# Reading the interface between a minibinder and a cupin

The starting design is an 84-residue minibinder set against a cupin from a Flavobacteriaceae bacterium. All structures and binding effects here come from computation, and none has been measured.

Target sequence, possibly one domain of the protein: MRNLLFLLCFGICSSLFAQAKAETVLETTKAWNGTSYKIPDNPSVLVLKIKIPTKDTLAWHQHPYFNVGYLLKGELKVETQKGETLLMKAGESLVELNEQWHRGINVGEEDIEIIVFYLKDKDSPITILQ

Starting binder: GLEELSFYGQGEFTEKQVEEYRKLLIEALKKGEKLPKAHIYNLKNVLRKANPEEVEELKEILEKAPLSPEVRKIVEEVVKEKEQ

A binder loop lies across the target, with Glu12 hydrogen-bonding to the target's His61 and Tyr118, and Phe13 pairing backbones with the target's Ala59. Along the binder's third helix, Tyr41, Asn42 and Asn45 follow the target's tail from Ser124 to Gln130. Every substitution below is in the binder, and each mutant is built on the running best and compared with it.

## 1. Glycine 9 to alanine, glutamate 15 to isoleucine

Gly9 grazes the target's Pro125, and Glu15 brushes its Thr57, Ala59 and Trp60. When both substitutions are introduced, the predicted complex is tighter, and this mutant becomes the running best.

Ala9 stays marginal, but Ile15 settles against the target's Thr57 and Ala59 and pairs backbones with Thr57. A branched hydrocarbon plausibly suits these methyl-bearing neighbours better than a carboxylate, though Ala9 may also contribute.

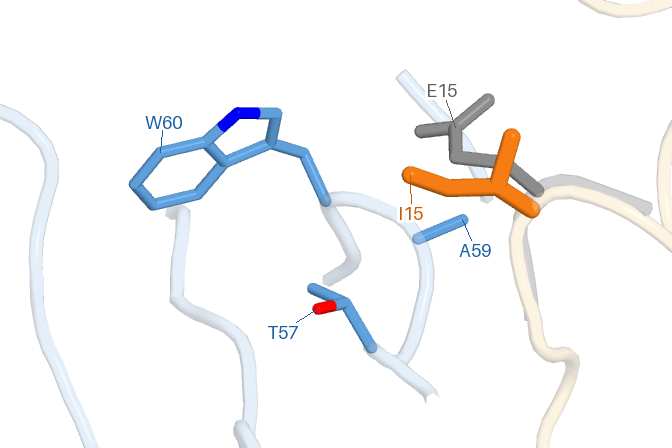
Glutamate 15 to isoleucine beside Thr57, Ala59 and Trp60, with the old side chain gray, the new one orange and target residues blue. Only one of the repeated predictions is pictured each time, with dashes for its possible hydrogen bonds; a bond that most other predictions lack is treated as absent in the text.

## 2. Phenylalanine 13 to leucine, glutamate 57 to isoleucine

Phe13 rests against the target's Thr127 and Leu129, while the binder's Glu57 has no lasting contact. The pair yields a binder predicted to grip more firmly, and both substitutions are carried forward.

Leu13 keeps only the backbone bond to the target's Ala59, and Ile57 stays off the interface. Binder Lys16 gains a salt bridge to the target's Asp56, while binder Gln10 slips off target Leu46. The loop may be reseating, but the contacts do not clearly explain the gain.

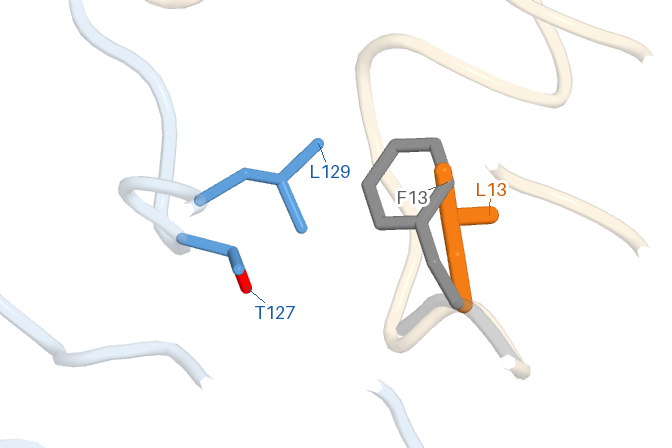
Phenylalanine 13 to leucine near the target's Thr127 and Leu129.

## 3. Glutamate 12 to arginine, threonine 14 to methionine

Glu12 lies against the target's Ile50 and hydrogen-bonds to His61, His63 and Tyr118. Thr14 skims target residues Asp56 to Ala59. My read on the prediction is a large loss in affinity.

Arg12 meets the target's Leu48 and Ile50 without any of those hydrogen bonds, and Met14 reaches target Pro53, Asp56 and Thr57. Putting a cation where a carboxylate accepted hydrogen bonds is the likelier cause.

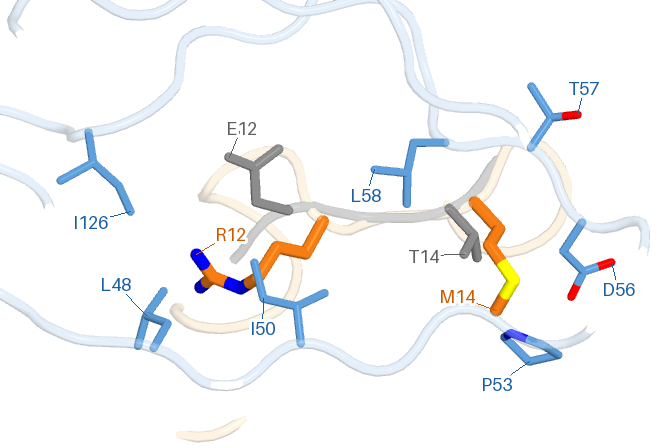
Glutamate 12 to arginine and threonine 14 to methionine, with the target's Leu48, Ile50, Pro53, Asp56 and Thr57.

## 4. Isoleucine 15 to serine, asparagine 42 to aspartate

Ile15 covers the target's Thr57 and Ala59, and Asn42 hydrogen-bonds to the target backbone at Thr127 and Leu129. The prediction classifies this mutant as strongly affinity-reducing.

Ser15 retains its backbone pairing but loses the nonpolar contacts, and Asp42 bonds only to the target's Leu129. An amide both donates and accepts hydrogen bonds, whereas a carboxylate only accepts, so both positions probably give something up.

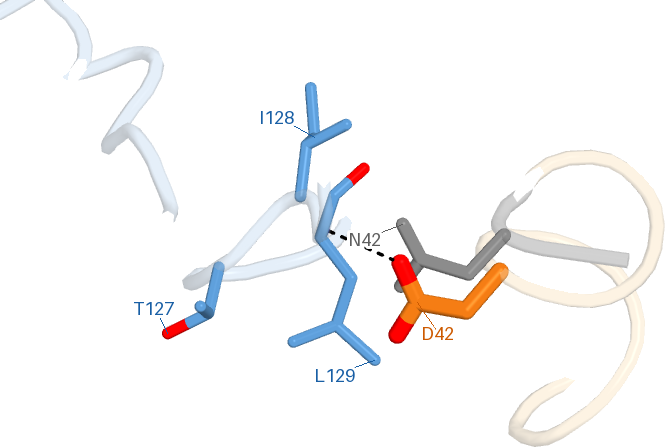
Asparagine 42 to aspartate beside the target's Thr127, Ile128 and Leu129.

## 5. Leucine 13 to tryptophan, threonine 14 to leucine

Leu13 pairs backbones with the target's Ala59, and Thr14 is only lightly engaged. With these substitutions, the modelled complex is far weaker.

The binder can no longer be placed reliably, so there are no new contacts to interpret. Two bulkier neighbours may crowd the loop, but that is conjecture.

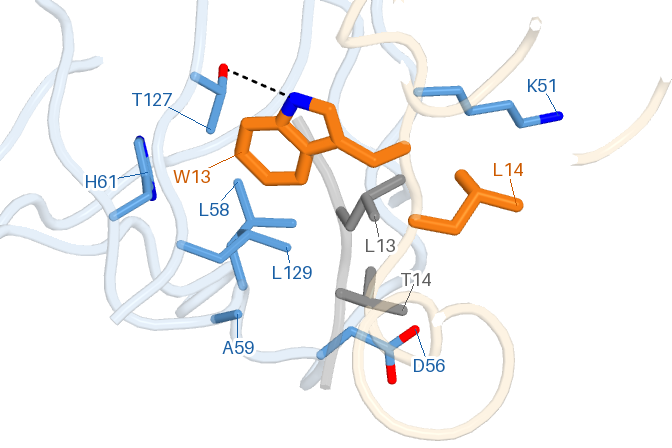
Leucine 13 to tryptophan and threonine 14 to leucine, with the target's Asp56, Ala59, Thr127 and Leu129.

## 6. Isoleucine 15 to histidine, tyrosine 41 to arginine

Ile15 sits on the target's Thr57 and Ala59, and Tyr41 on its Ser124 and Pro125. These substitutions yield a binder expected to hold less firmly.

His15 keeps the target's Ala59 but lets go of Thr57, backbone bond included. Arg41 moves to target Ile128, and the salt bridge from binder Lys16 disappears. Both patches seem less well covered by these more polar replacements.

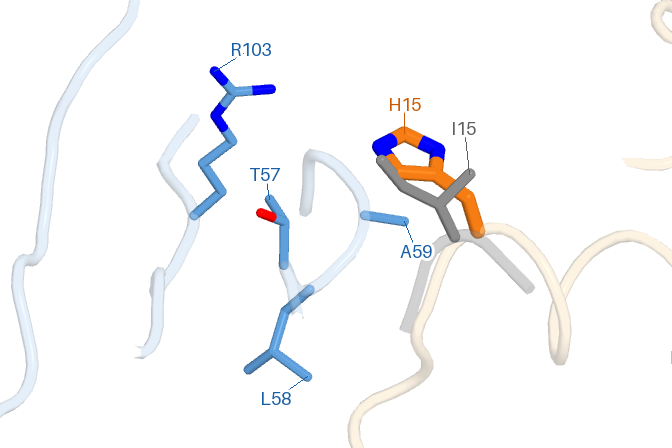
Isoleucine 15 to histidine near the target's Thr57, Leu58 and Ala59.

## 7. Alanine 9 to leucine, tyrosine 41 to asparagine

Ala9 just reaches the target's Pro125, where Tyr41 also rests. I read the computed result as a steep drop in affinity.

Leu9 finds no steady partner, and Asn41 only grazes the proline. Binder Lys16 loses its salt bridge, and binder Asn42 leaves the target's Ile128. Aromatic rings stack well on proline, so removing one probably matters, although Leu9 may share the blame.

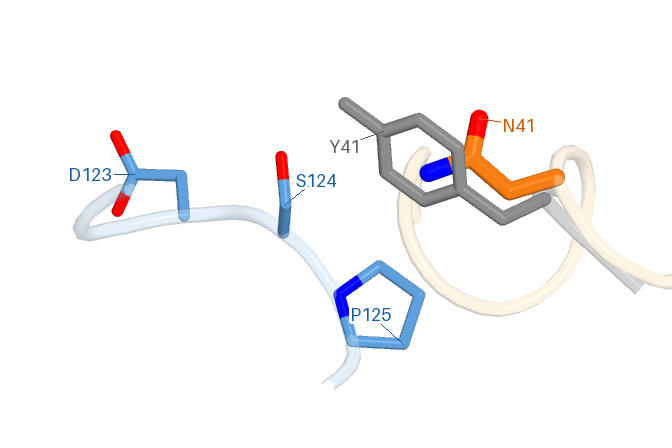
Tyrosine 41 to asparagine beside the target's Asp123, Ser124 and Pro125.

## 8. Glutamine 10 to methionine, lysine 16 to arginine

Gln10 brushes the target's Leu46, Leu48 and Ile126, while Lys16 forms a salt bridge with its Asp56. This mutant is predicted to be roughly affinity-neutral and is not kept.

Met10 is just as loosely engaged, and Arg16 makes no lasting contact. The salt bridge may be worth little, as is common for exposed ion pairs.

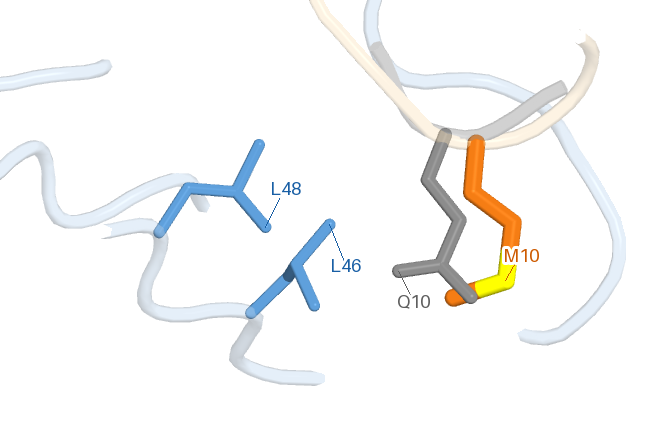
Glutamine 10 to methionine near the target's Leu46 and Leu48.

## 9. Tyrosine 21 to asparagine, tyrosine 41 to alanine

Tyr21 leans on the target's Leu129, and Tyr41 on its Ser124 and Pro125. When both are replaced, the predicted complex is weaker.

Asn21 loses contact, Ala41 retains only the proline, and the Lys16 salt bridge goes. Binder Lys37 and Ala38 now meet the target's Asp123 and Pro125, respectively, but apparently cannot make up for the lost aromatic surface.

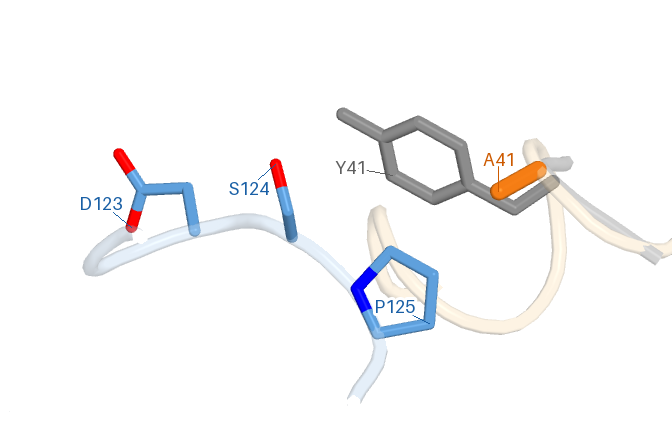
Tyrosine 41 to alanine beside the target's Asp123, Ser124 and Pro125.

## 10. Histidine 39 to asparagine, tyrosine 41 to tryptophan, lysine 44 to arginine

Of these three, only Tyr41 stays in contact with the target, at Ser124 and Pro125. The substitutions yield a binder predicted to grip more firmly, and it becomes the running best.

Trp41 spans the target's Asp123, Ser124 and Pro125, while Asn39 and Arg44 remain unengaged. Binder Gln10 now lies against target Leu46 and Ile126 and bonds with Thr127 through a backbone group, although binder Glu12 loses its hydrogen bonds to the two target histidines. The broader ring is a plausible source of the gain, but it is not tested alone.

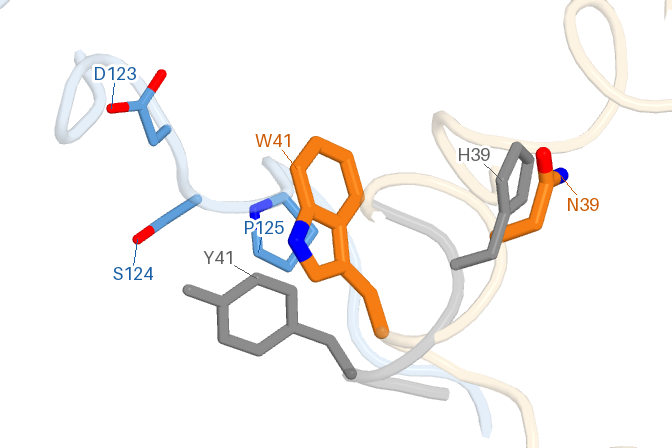
Tyrosine 41 to tryptophan and histidine 39 to asparagine, with the target's Asp123, Ser124 and Pro125.

## 11. Glutamine 10 to glutamate, leucine 13 to phenylalanine

Gln10 contacts the target's Leu46, Ile126 and Thr127, and Leu13 pairs with its Ala59. My reading is that predicted affinity falls sharply.

Glu10 keeps Leu46 but trades its other partners for a salt bridge to the target's Lys120. Phe13 regains target Thr127 and Leu129, while binder Glu12 loses its bond to Thr127 and binder Ile15 leaves Ala59. As mutant 2 also suggests, a ring here may displace the loop despite making extra contacts.

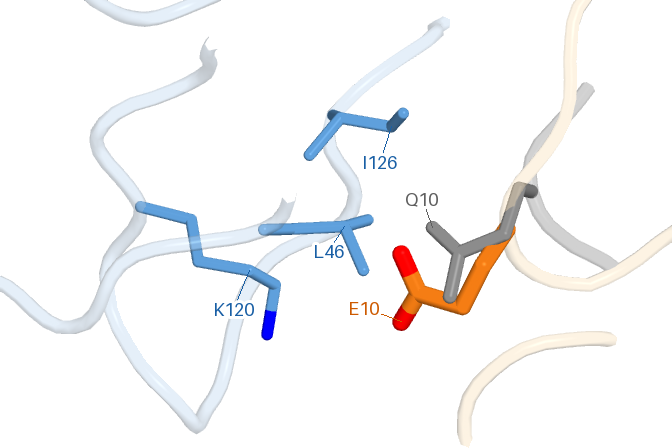
Glutamine 10 to glutamate near the target's Leu46, Lys120 and Ile126.

## 12. Isoleucine 15 to valine, lysine 16 to arginine

Ile15 covers the target's Thr57 and Ala59, and Lys16 pairs with its Asp56. The computed classification is about affinity-neutral, so the running best stands.

Val15 preserves the Ala59 contact and the backbone bond to Thr57, and Arg16 holds the salt bridge. A smaller branched side chain seems sufficient. Binder Gln10 loses its contacts at no evident cost.

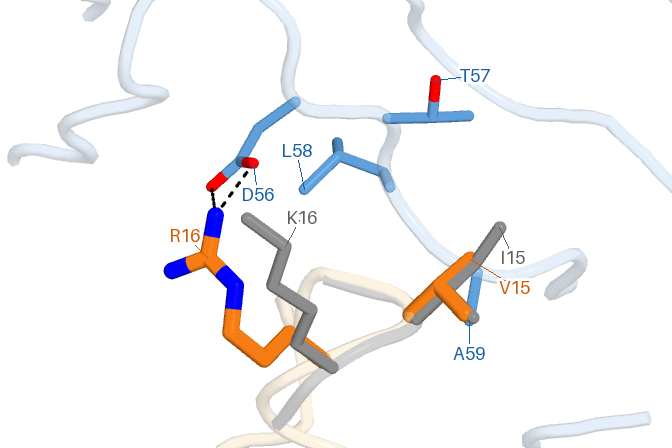
Isoleucine 15 to valine and lysine 16 to arginine along the target's Asp56 to Ala59.

## 13. Tryptophan 41 to asparagine, asparagine 42 to leucine

Trp41 covers the target's Asp123 to Pro125, and Asn42 bonds to the target backbone at Thr127 and Leu129. After these substitutions, the complex is predicted to be much weaker.

No trustworthy bound arrangement emerges. Asparagine lacks the broad ring and leucine's side chain cannot hydrogen-bond, so two adjacent holds on the tail probably fail together.

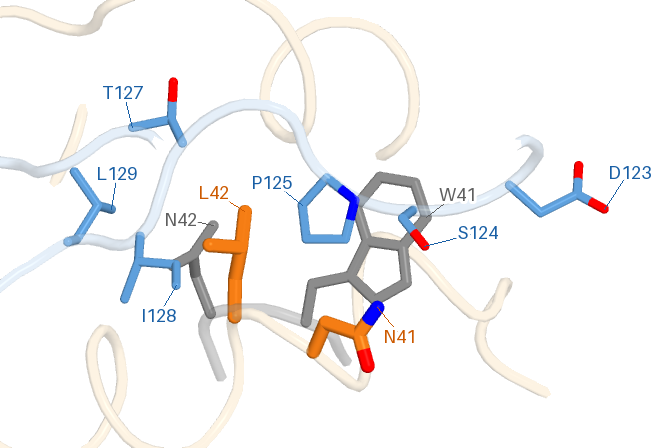
Tryptophan 41 to asparagine and asparagine 42 to leucine, with the target's Asp123 to Pro125 and Thr127 to Leu129.

## 14. Glutamine 10 to valine, glutamate 12 to leucine

Gln10 lies against the target's Leu46 and Ile126, and Glu12 hydrogen-bonds to its Tyr118 and Thr127. The pair gives a binder with a looser predicted grip.

Val10 keeps target Ile126 and the backbone bond with Thr127 but loses Leu46. Leu12 touches target Ile50, His61 and Thr127 without hydrogen bonds, and binder Ile15 leaves Ala59. Nonpolar contact seems a poor exchange for the glutamate's polar bonds.

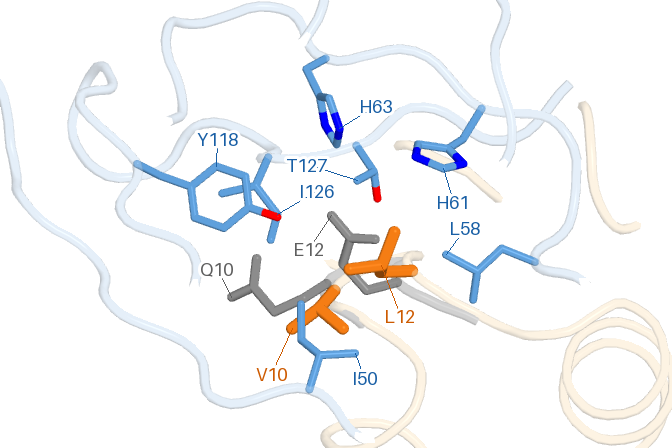
Glutamate 12 to leucine and glutamine 10 to valine, with the target's Ile50, His61, Tyr118, Ile126 and Thr127.

## 15. Leucine 13 to methionine, asparagine 45 to aspartate

Leu13 pairs with the target's Ala59. Asn45 bonds to the backbone of target Leu129 and rests against Leu129 and Gln130. I read this prediction as a heavy loss of affinity.

Met13 keeps its pairing and adds the target's Leu129, but Asp45 retains only Gln130, and binder Gln10 disengages. Aspartate cannot donate a hydrogen bond and may be repelled by the nearby terminal carboxylate of the modelled target. The methionine's share is unresolved.

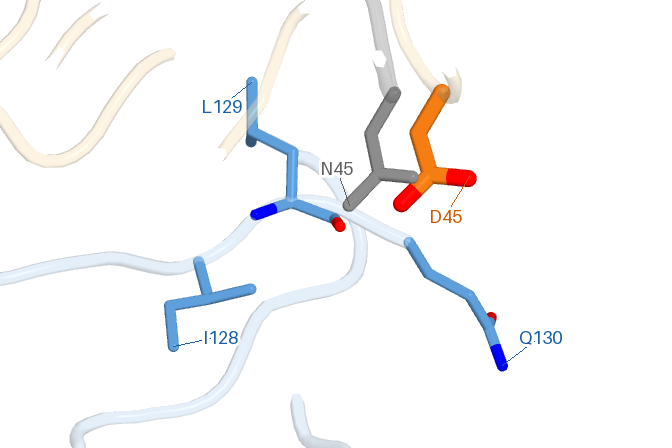
Asparagine 45 to aspartate beside the target's Ile128, Leu129 and Gln130.

## 16. Glutamine 10 to arginine, isoleucine 15 to methionine

Gln10 meets the target's Leu46, Ile126 and Thr127, and Ile15 its Thr57 and Ala59. The mutant is computed to be affinity-reducing.

Met15 reproduces the isoleucine's contacts, whereas Arg10 keeps only Leu46. Since mutant 12 tolerates losing the contacts at position 10, the cost may instead come from a charge near nonpolar residues or from methionine's flexibility.

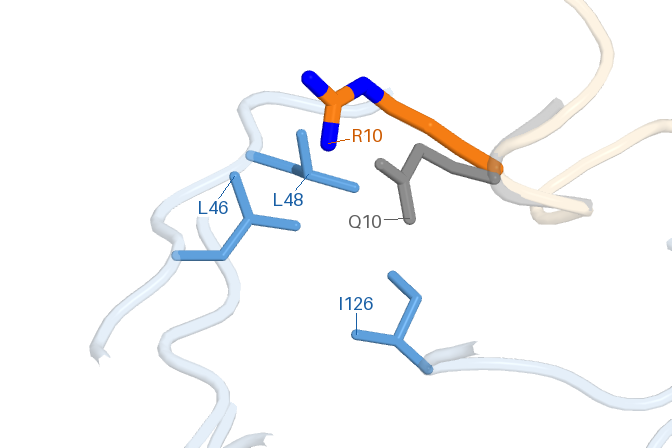
Glutamine 10 to arginine near the target's Leu46, Leu48 and Ile126.

## 17. Glutamate 12 to aspartate, threonine 14 to leucine

Glu12 reaches the target's Ile50 and Ile126 and bonds to Tyr118 and Thr127, while Thr14 skims target Asp56 to Ala59. With both substitutions in place, the modelled complex is far weaker.

Asp12 keeps the Thr127 bond but loses Tyr118, lying instead against the target's Leu58 and His61. Leu14 meets target Pro53 and Asp56, and binder Gln10 comes away. Aspartate is probably too short, though Leu14 also appears in mutant 5 and may be costly itself.

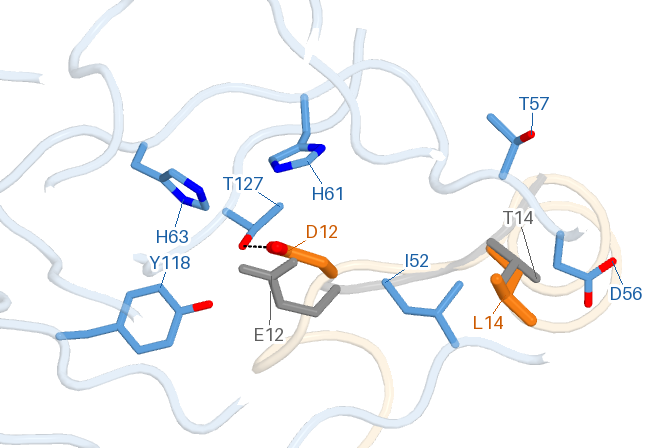
Glutamate 12 to aspartate and threonine 14 to leucine, with the target's Asp56, His61, Tyr118 and Thr127.

## The overall best design

Mutant 10 is the overall best, carrying Ala9, Leu13, Ile15, Asn39, Trp41, Arg44 and Ile57 as its changes from the start. Its interface is modelled with confidence, and it is predicted to bind far better than the starting design.

Final binder: GLEELSFYAQGELTIKQVEEYRKLLIEALKKGEKLPKANIWNLRNVLRKANPEEVEILKEILEKAPLSPEVRKIVEEVVKEKEQ

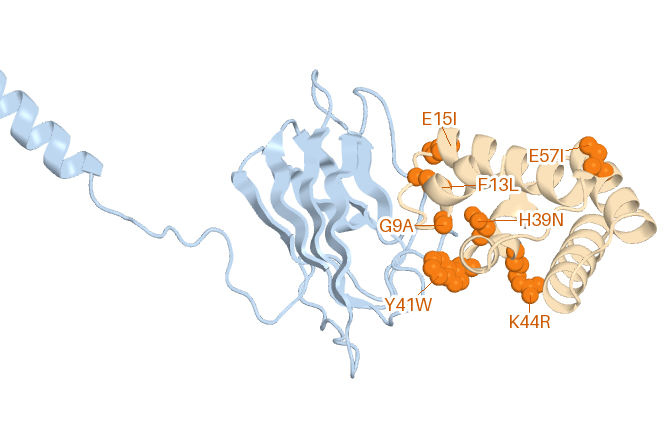
The final complex, with the target pale blue, the binder pale orange and side chains that differ from the start as orange spheres.

## What this target wants from a binder

Because substitutions always come in groups, these preferences are inferences. Along the target's tail, the predictions favor a broad aromatic at binder position 41 over Asp123 to Pro125, and asparagines at 42 and 45 to hydrogen-bond with the backbone. Binder Val18 adds nonpolar cover for target Leu129, and binder Lys49 bonds to the backbone of target Gln130.

In the binder loop and the helix after it, they favor glutamate at 12, long enough to reach the target's Tyr118, leucine at 13, and isoleucine or valine at 15. Positions 13 and 15 supply backbone bonds to the target's Ala59 and Thr57. An uncharged residue such as glutamine suits position 10, and either lysine or arginine serves at 16.

The predictions argue against small or charged residues at 41, aspartate at 42 or 45, charge at 10, polar residues at 15, and larger side chains at 13 or 14. An added contact or salt bridge does not by itself signal stronger predicted binding, especially when existing hydrogen bonds are lost along the way.